# Side-chain choices in a minibinder against a Rhizobiaceae tail terminator

Our target is a tail terminator protein from Rhizobiaceae: MADPRELILARLAVVAATVEDIRKVKRNEFSQDETVLPLAVILDGDETADERDPVSRPPTAPRIMTMTPEIYLIVADKATTVGTKVNLMRSRFINAVANDAELAALTKDREGGRYEGAASGLSRGRSMIGEVGLSFSFRYVLRPGSI

And here is our starting design, a minibinder of 66 residues: MSRFLSEEEREEAYRELKELADQLVGPEREEFRRRVEEAYESGYRVRFKLLKIELRKEIRKLRRRQ

Modelled complex:
Amino acid sequence: MADPRELILARLAVVAATVEDIRKVKRNEFSQDETVLPLAVILDGDETADERDPVSRPPTAPRIMTMTPEIYLIVADKATTVGTKVNLMRSRFINAVANDAELAALTKDREGGRYEGAASGLSRGRSMIGEVGLSFSFRYVLRPGSI
Amino acid sequence: MSRFLSEEEREEAYRELKELADQLVGPEREEFRRRVEEAYESGYRVRFKLLKIELRKEIRKLRRRQ
């Protein structure tokens, strides 16, 4: 009855909503323009099995899966301060994920979400828009037939 | 610079990322190919940048195994 992929993604959205100054969290709605900032956009990641199964394993055997969700943090500020604000939001988000015990409990061996990297960008609008995309990986046990 | 790639930028980024993904093998190649298509559909500049970083990391891992 429990889908670890969905439980992790739902918890990630809850964690995002707890981050100071984030005013809105969206899931899988990347292409829409948004006027409520700071904004976090969570994109579900693909999931893949980490290892090749032997031919003899039944289809119901547990699998260790890796999922790589992406989180985009979008802020607006003056040109002189927007970079600092982007990095502050990045730091807060990374810490929130790393410190969340419920996320850890959903993962293999309580590993939690592993921070994999980030890419940043600046764009012009009525103010400067700073954006950072964060990549995390989560490992979990999937039990086909008992999800 | 805009949050979204122009049509010309999107096509160029797509070709670049597709070539990187094609250097991978097996399930990783198919996973990253799918992600390149999703990035293309979005047109979002930072999404392309993040994917490029991840692709280069995966290619380095593959080359070290060889």
């Amino acid at each position: 009855m429990a889908d670890p992929r969905e439980l992790i993604l739902a918890r990630l959205a809850v964690v995002a909503a707890t981050v100071e100054d984030i005013r809105k969290v969206k899931r899988n709605e990347f292409s829409q323009d948004e006027t409520v900032l700071p904004l976090a956009v969570i994109l579900d990641g693909d999931e893949t099995a980490d290892e090749r199964d032997p031919v003899s394993r039944p289809p119901t055997a547990p699998r260790i899966m890796t999922m790589t969700p992406e989180i985009y943090l979008i802020v607006a500020d003056k040109a002189t301060t927007v970079g600092t604000k982007v990095n502050l939001m990045r730091s807060r988000f990374i810490n929130a994920v790393a410190n969340d015990a419920e996320l850890a409990a959903l993962t293999k061996d309580r590993e939690g979400g592993r921070y994999e990297g980030a890419a940043s960008g600046l764009s012009r609008g009525r103010s400067m828009i700073g954006e950072v995309g964060l990549s995390f990986s989560f490992r979990y046990v999937l039990r086909p037939g008992s999800i | 610079m805009s949050r979204f790639l122009s049509e010309e930028e999107r096509e160029e980024a797509y070709r670049e990322l597709k070539e990187l993904a094609d250097q991978l093998v097996g399930p990783e190649r198919e996973e990253f190919r799918r992600r390149v298509e999703e990035a293309y559909e979005s047109g979002y500049r930072v999404r392309f940048k993040l994917l490029k970083i991840e692709l280069r990391k995966e290619i380095r891992k593959l080359r070290r195994r060889q």

The site is mostly a face of β-strands. On the target, F30, L43 and Y72 offer nonpolar surface, the stretch from G117 to G121 leaves backbone within reach, and D46, E70, E116 and E131 supply negative charge. The binder meets this face with its N-terminal loop, its second and third helices, and the loop between those helices.

Keep in mind that every structure and binding effect here comes from computation, not measurement.

## 1. F4R

Grafting F4R onto the starting design sharply loosens its predicted grip on the target. F4, in the binder's N-terminal loop, rests against target S31. With arginine there, the model cannot place the binder reliably. Perhaps a flat ring suits this spot better than a flexible, charged chain.

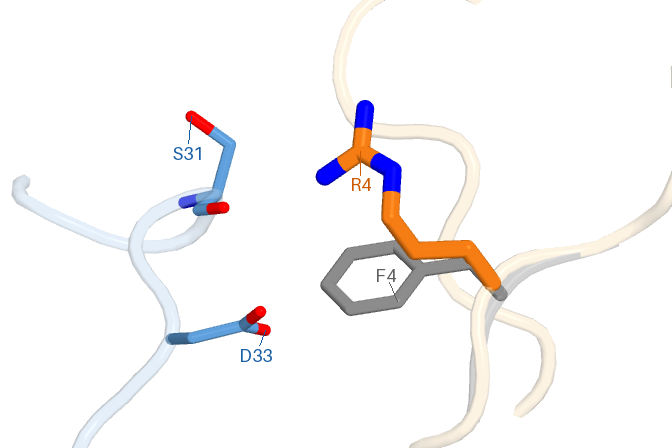
F4R near target S31 and D33, with the old side chain in gray, the new one in orange and target residues in blue. Throughout, dashed lines are the polar contacts of just the one model drawn; the text follows the consensus of the predictions, so the two can differ.

## 2. M1Y and K57A

Next to the starting design, the M1Y and K57A variant is predicted to bind far worse. Binder M1 makes a backbone-to-backbone hydrogen bond with target R124, while K57, on helix 3, forms a salt bridge with target E116. Alanine cannot keep that bridge, but with two mutations and no dependable complex, we cannot divide the blame.

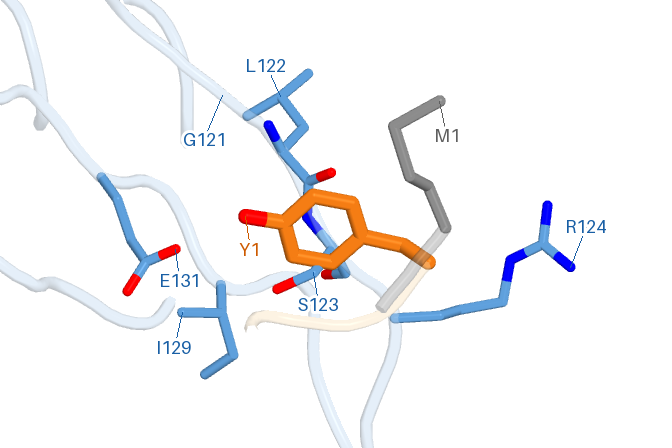
M1Y beside target L122, S123 and R124.

## 3. M1R and R47L

Honestly, the M1R and R47L mutant looks like a large step backward in the prediction. R47, on binder helix 3, lies against target F30, L43 and Y72 and pairs its charge with E70. Leucine gives up both reach and charge. That could explain why no clear binding mode emerges, though this trial alone cannot separate it from M1R.

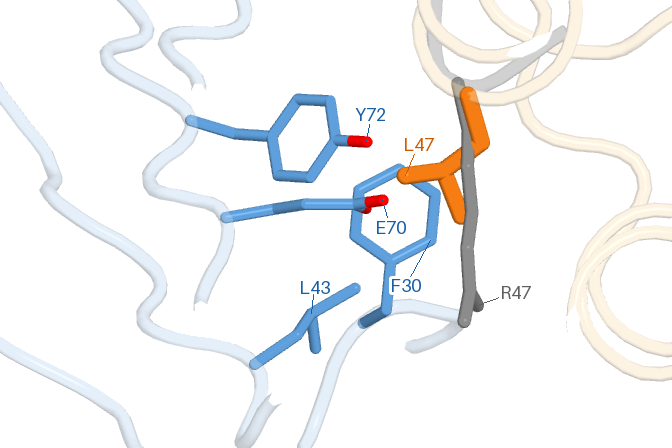
R47L among target F30, L43, E70 and Y72.

## 4. R47Y

After R47Y, computed binding deteriorates badly. You might expect tyrosine to suit the target's aromatic F30 and Y72, yet the binder's position becomes uncertain. A rigid, neutral ring probably cannot follow arginine's path, and it offers target E70 no salt bridge.

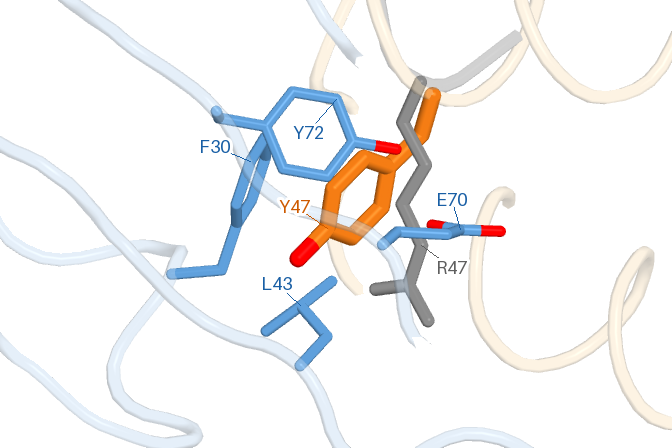
R47Y with target F30, L43, E70 and Y72.

## 5. R3G and L50P

Adding R3G and L50P greatly weakens the modelled grip. R3, in the binder's first loop, forms a salt bridge with target E131. L50, on helix 3, sits over target E70, A118, A119, G133 and S135. Glycine removes a side chain, and proline tends to break helices, so either could account for the lack of a convincing complex.

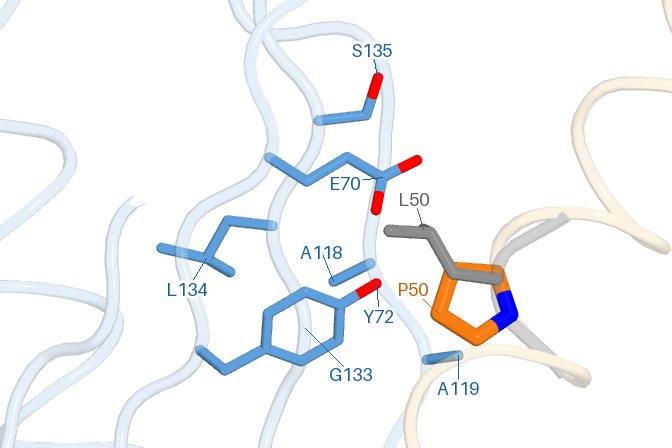
L50P facing target E70, A118, A119, G133 and S135.

## 6. K49E

Compared with the starting design, the K49E variant is expected to bind worse. K49, on binder helix 3, donates a hydrogen bond to the backbone of target S120. Glutamate's side chain cannot do that, and it brings negative charge toward an acidic face. Both are plausible causes, though the variant's placement is too uncertain to check.

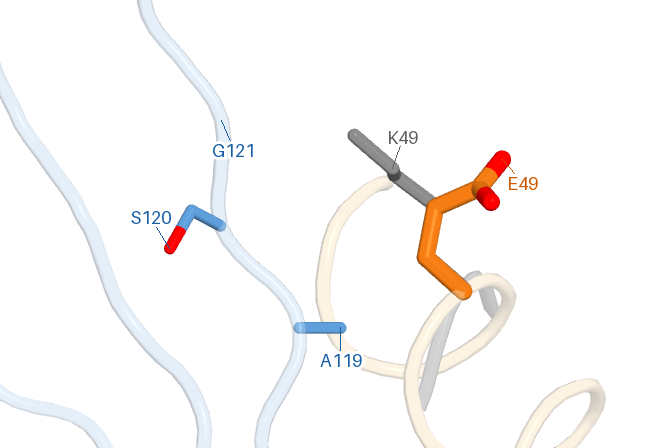
K49E beside target A119, S120 and G121.

## 7. E7R

The E7R mutant looks like a wash in the calculation. Position 7 is on binder helix 1, where neither side chain keeps a lasting contact with the target. Binder V46 picks up a contact with target A119, to no evident benefit, so we keep the starting design.

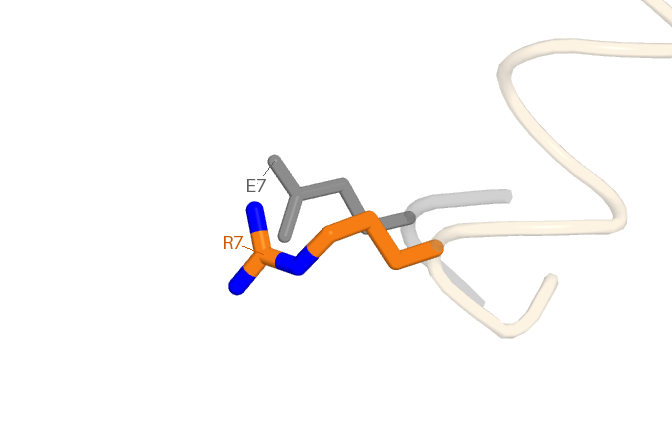
E7R, with no target residue near enough to draw.

## 8. R47L

With R47L alone, predicted binding falls steeply. Again we get no trustworthy complex, and now we see that this mutation does the damage even without M1R. Nonpolar character is apparently not enough beside target L43 and Y72; the position also seems to need arginine's reach to E70.

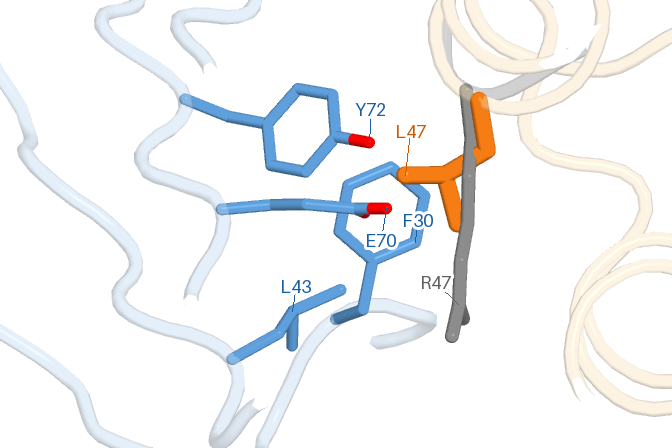
The single mutation R47L near target F30, L43, E70 and Y72.

## 9. E38K

Putting E38K into the starting design improves its predicted grip. E38, on binder helix 2, holds a negative charge close to target D46. Lysine forms a salt bridge with that same aspartate, so one mutation likely both removes a repulsion and adds an attraction. We carry E38K forward in the best design so far.

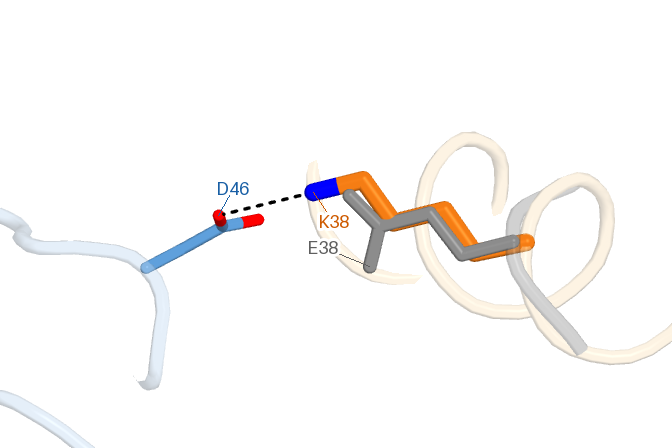
E38K opposite target D46.

## 10. R3L

Next to the best design so far, the R3L variant binds far worse in the model. Here binder R3 lies along target E131, forms a salt bridge with it, and hydrogen-bonds to the backbone of S31. Leucine's side chain can make neither polar interaction, which may be why the binder finds no settled position.

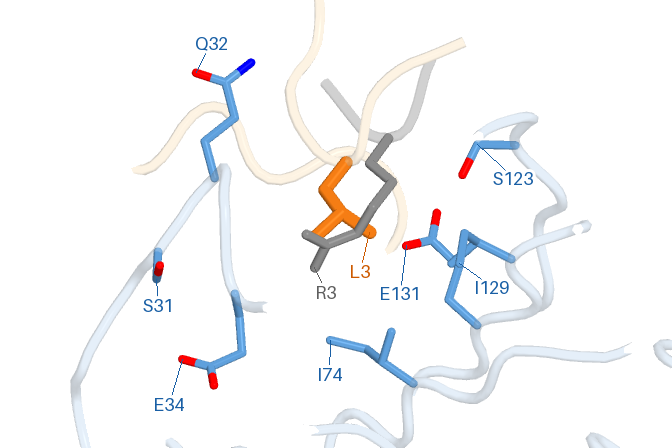
R3L near target S31, Q32, I129 and E131.

## 11. R47K and K57H

Frankly, the R47K and K57H mutant looks like a major setback for predicted binding. The original binder residues form salt bridges with target E70 and E116, respectively, and the variant has no reliable placement. Lysine keeps the charge but lacks arginine's flat guanidinium group; histidine is shorter than lysine and mostly neutral. Either change, or both, could be responsible.

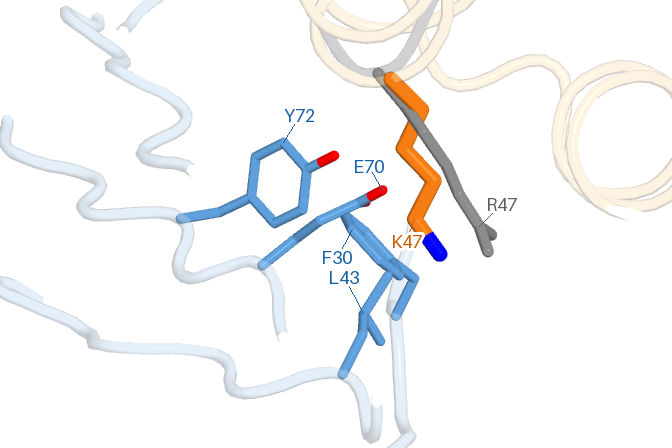
R47K among target F30, L43, E70 and Y72.

## 12. R3V

Computed binding deteriorates severely after R3V. Like leucine, valine cannot replace the arginine's bonds to target E131 and S31, and the bound arrangement is again uncertain. Two nonpolar replacements now suggest that this loop position needs a long, positively charged hydrogen-bond donor.

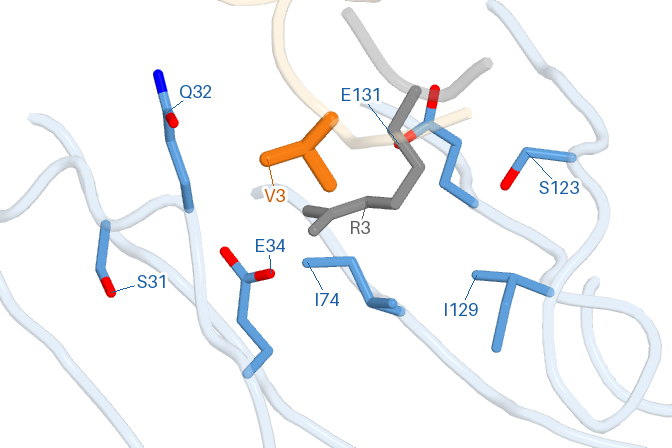
R3V near target S31, Q32, I129 and E131.

## 13. F4S

Grafting F4S onto the best design so far loosens its expected hold. The phenylalanine leans on target S31 and Q32, whereas serine makes no sustained contact. Farther away, binder L50 loses touch with target Y72. Taken with F4R, this suggests that the ring helps seat the N-terminal loop.

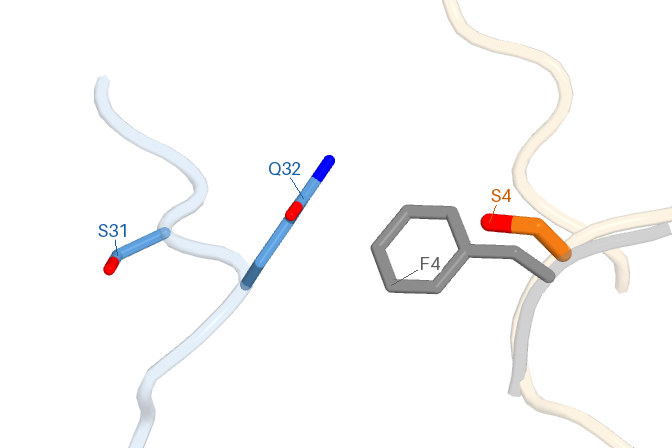
F4S beside target S31 and Q32.

## 14. M1Q and E31H

Against the best design so far, the M1Q and E31H variant is predicted to bind better. Binder Q1 only grazes target L122, S123 and R124, without M1's backbone hydrogen bond. On helix 2, position 31 just brushes target D46, T48 and T68, before and after.

So the contacts do not explain the gain. Removing an acid near target D46 may help, but neither mutation is tested alone. We carry both forward.

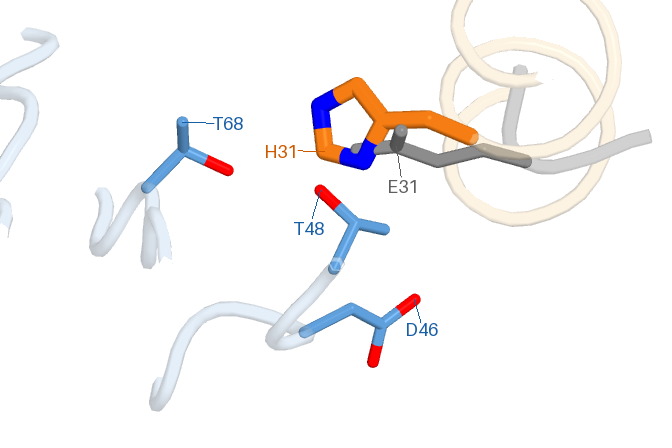
E31H near target D46, T48 and T68.

## 15. E54L

The E54L mutant looks like a large improvement in modelled binding. E54, on binder helix 3, hydrogen-bonds to target S135. Leucine instead nestles against S135 and E116, while binder L50 gives up contacts with target Y72 and A119.

Why would that trade pay? In the starting design, E54 sits near target E70, so a neutral side chain probably fits these acidic surroundings more comfortably, and it costs less to take out of water. We keep E54L.

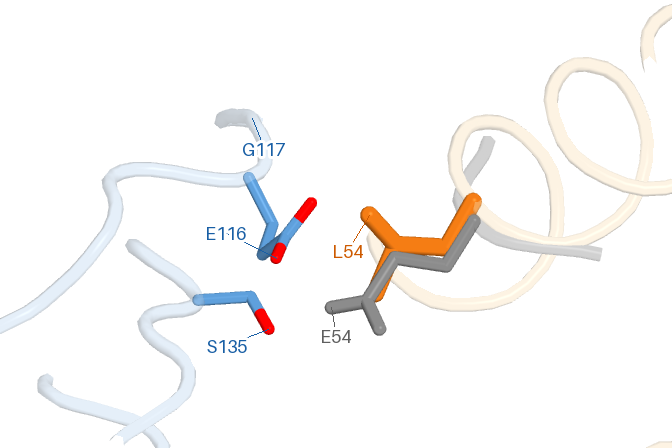
E54L with target E116, G117 and S135.

## 16. I53M

After I53M, predicted binding remains comparable. On binder helix 3, isoleucine touches target A119; methionine shifts to G117 and A118, and binder L50 regains A119. This looks like an even exchange of packing, and we stay with isoleucine.

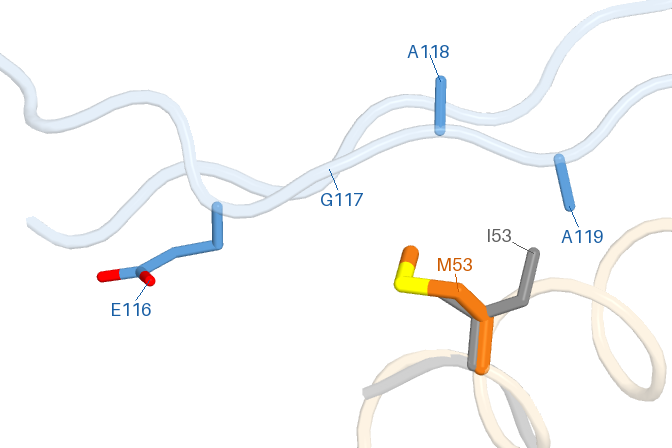
I53M along target E116, G117, A118 and A119.

## The resulting design and what the target wants

The best design overall carries M1Q, E31H, E38K and E54L: QSRFLSEEEREEAYRELKELADQLVGPEREHFRRRVEKAYESGYRVRFKLLKILLRKEIRKLRRRQ

It is predicted to bind far better than the start, and its interface is modelled with confidence.

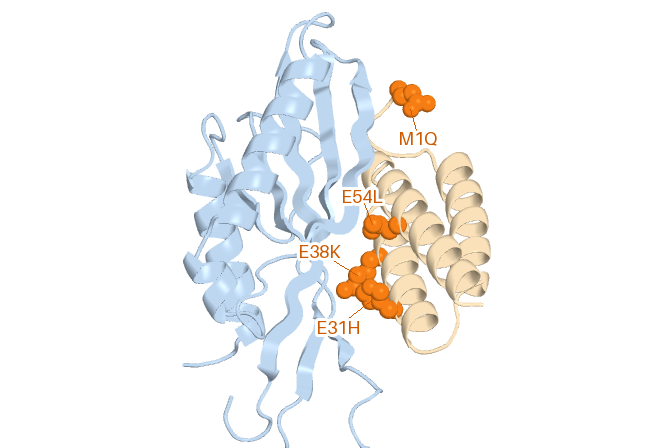
The whole final complex, with the target in pale blue, the binder in pale orange and the side chains that differ from the start as orange spheres.

So what do we take home? The predictions favor positive charges facing the target's acids: binder R3 at E131, R34 and K38 at D46, R35 and R47 at E70, and K57 at E116. Single mutations support R3, K38 and R47, as well as K49, which reaches the backbone of target S120. The case for the others rests mainly on modelled contacts.

Among those charges, the predictions favor nonpolar packing, notably phenylalanine at binder position 4 and leucine at 54. Binder Y44, V46 and L50 also cover the strands, though none is changed alone, and position 53 accepts isoleucine or methionine.

They argue against glutamate at binder positions 38, 49 and 54, against trading the ring at 4 for a polar side chain, and against uncharged replacements for the arginines at 3 and 47, which seem to supply packing and a salt bridge at once.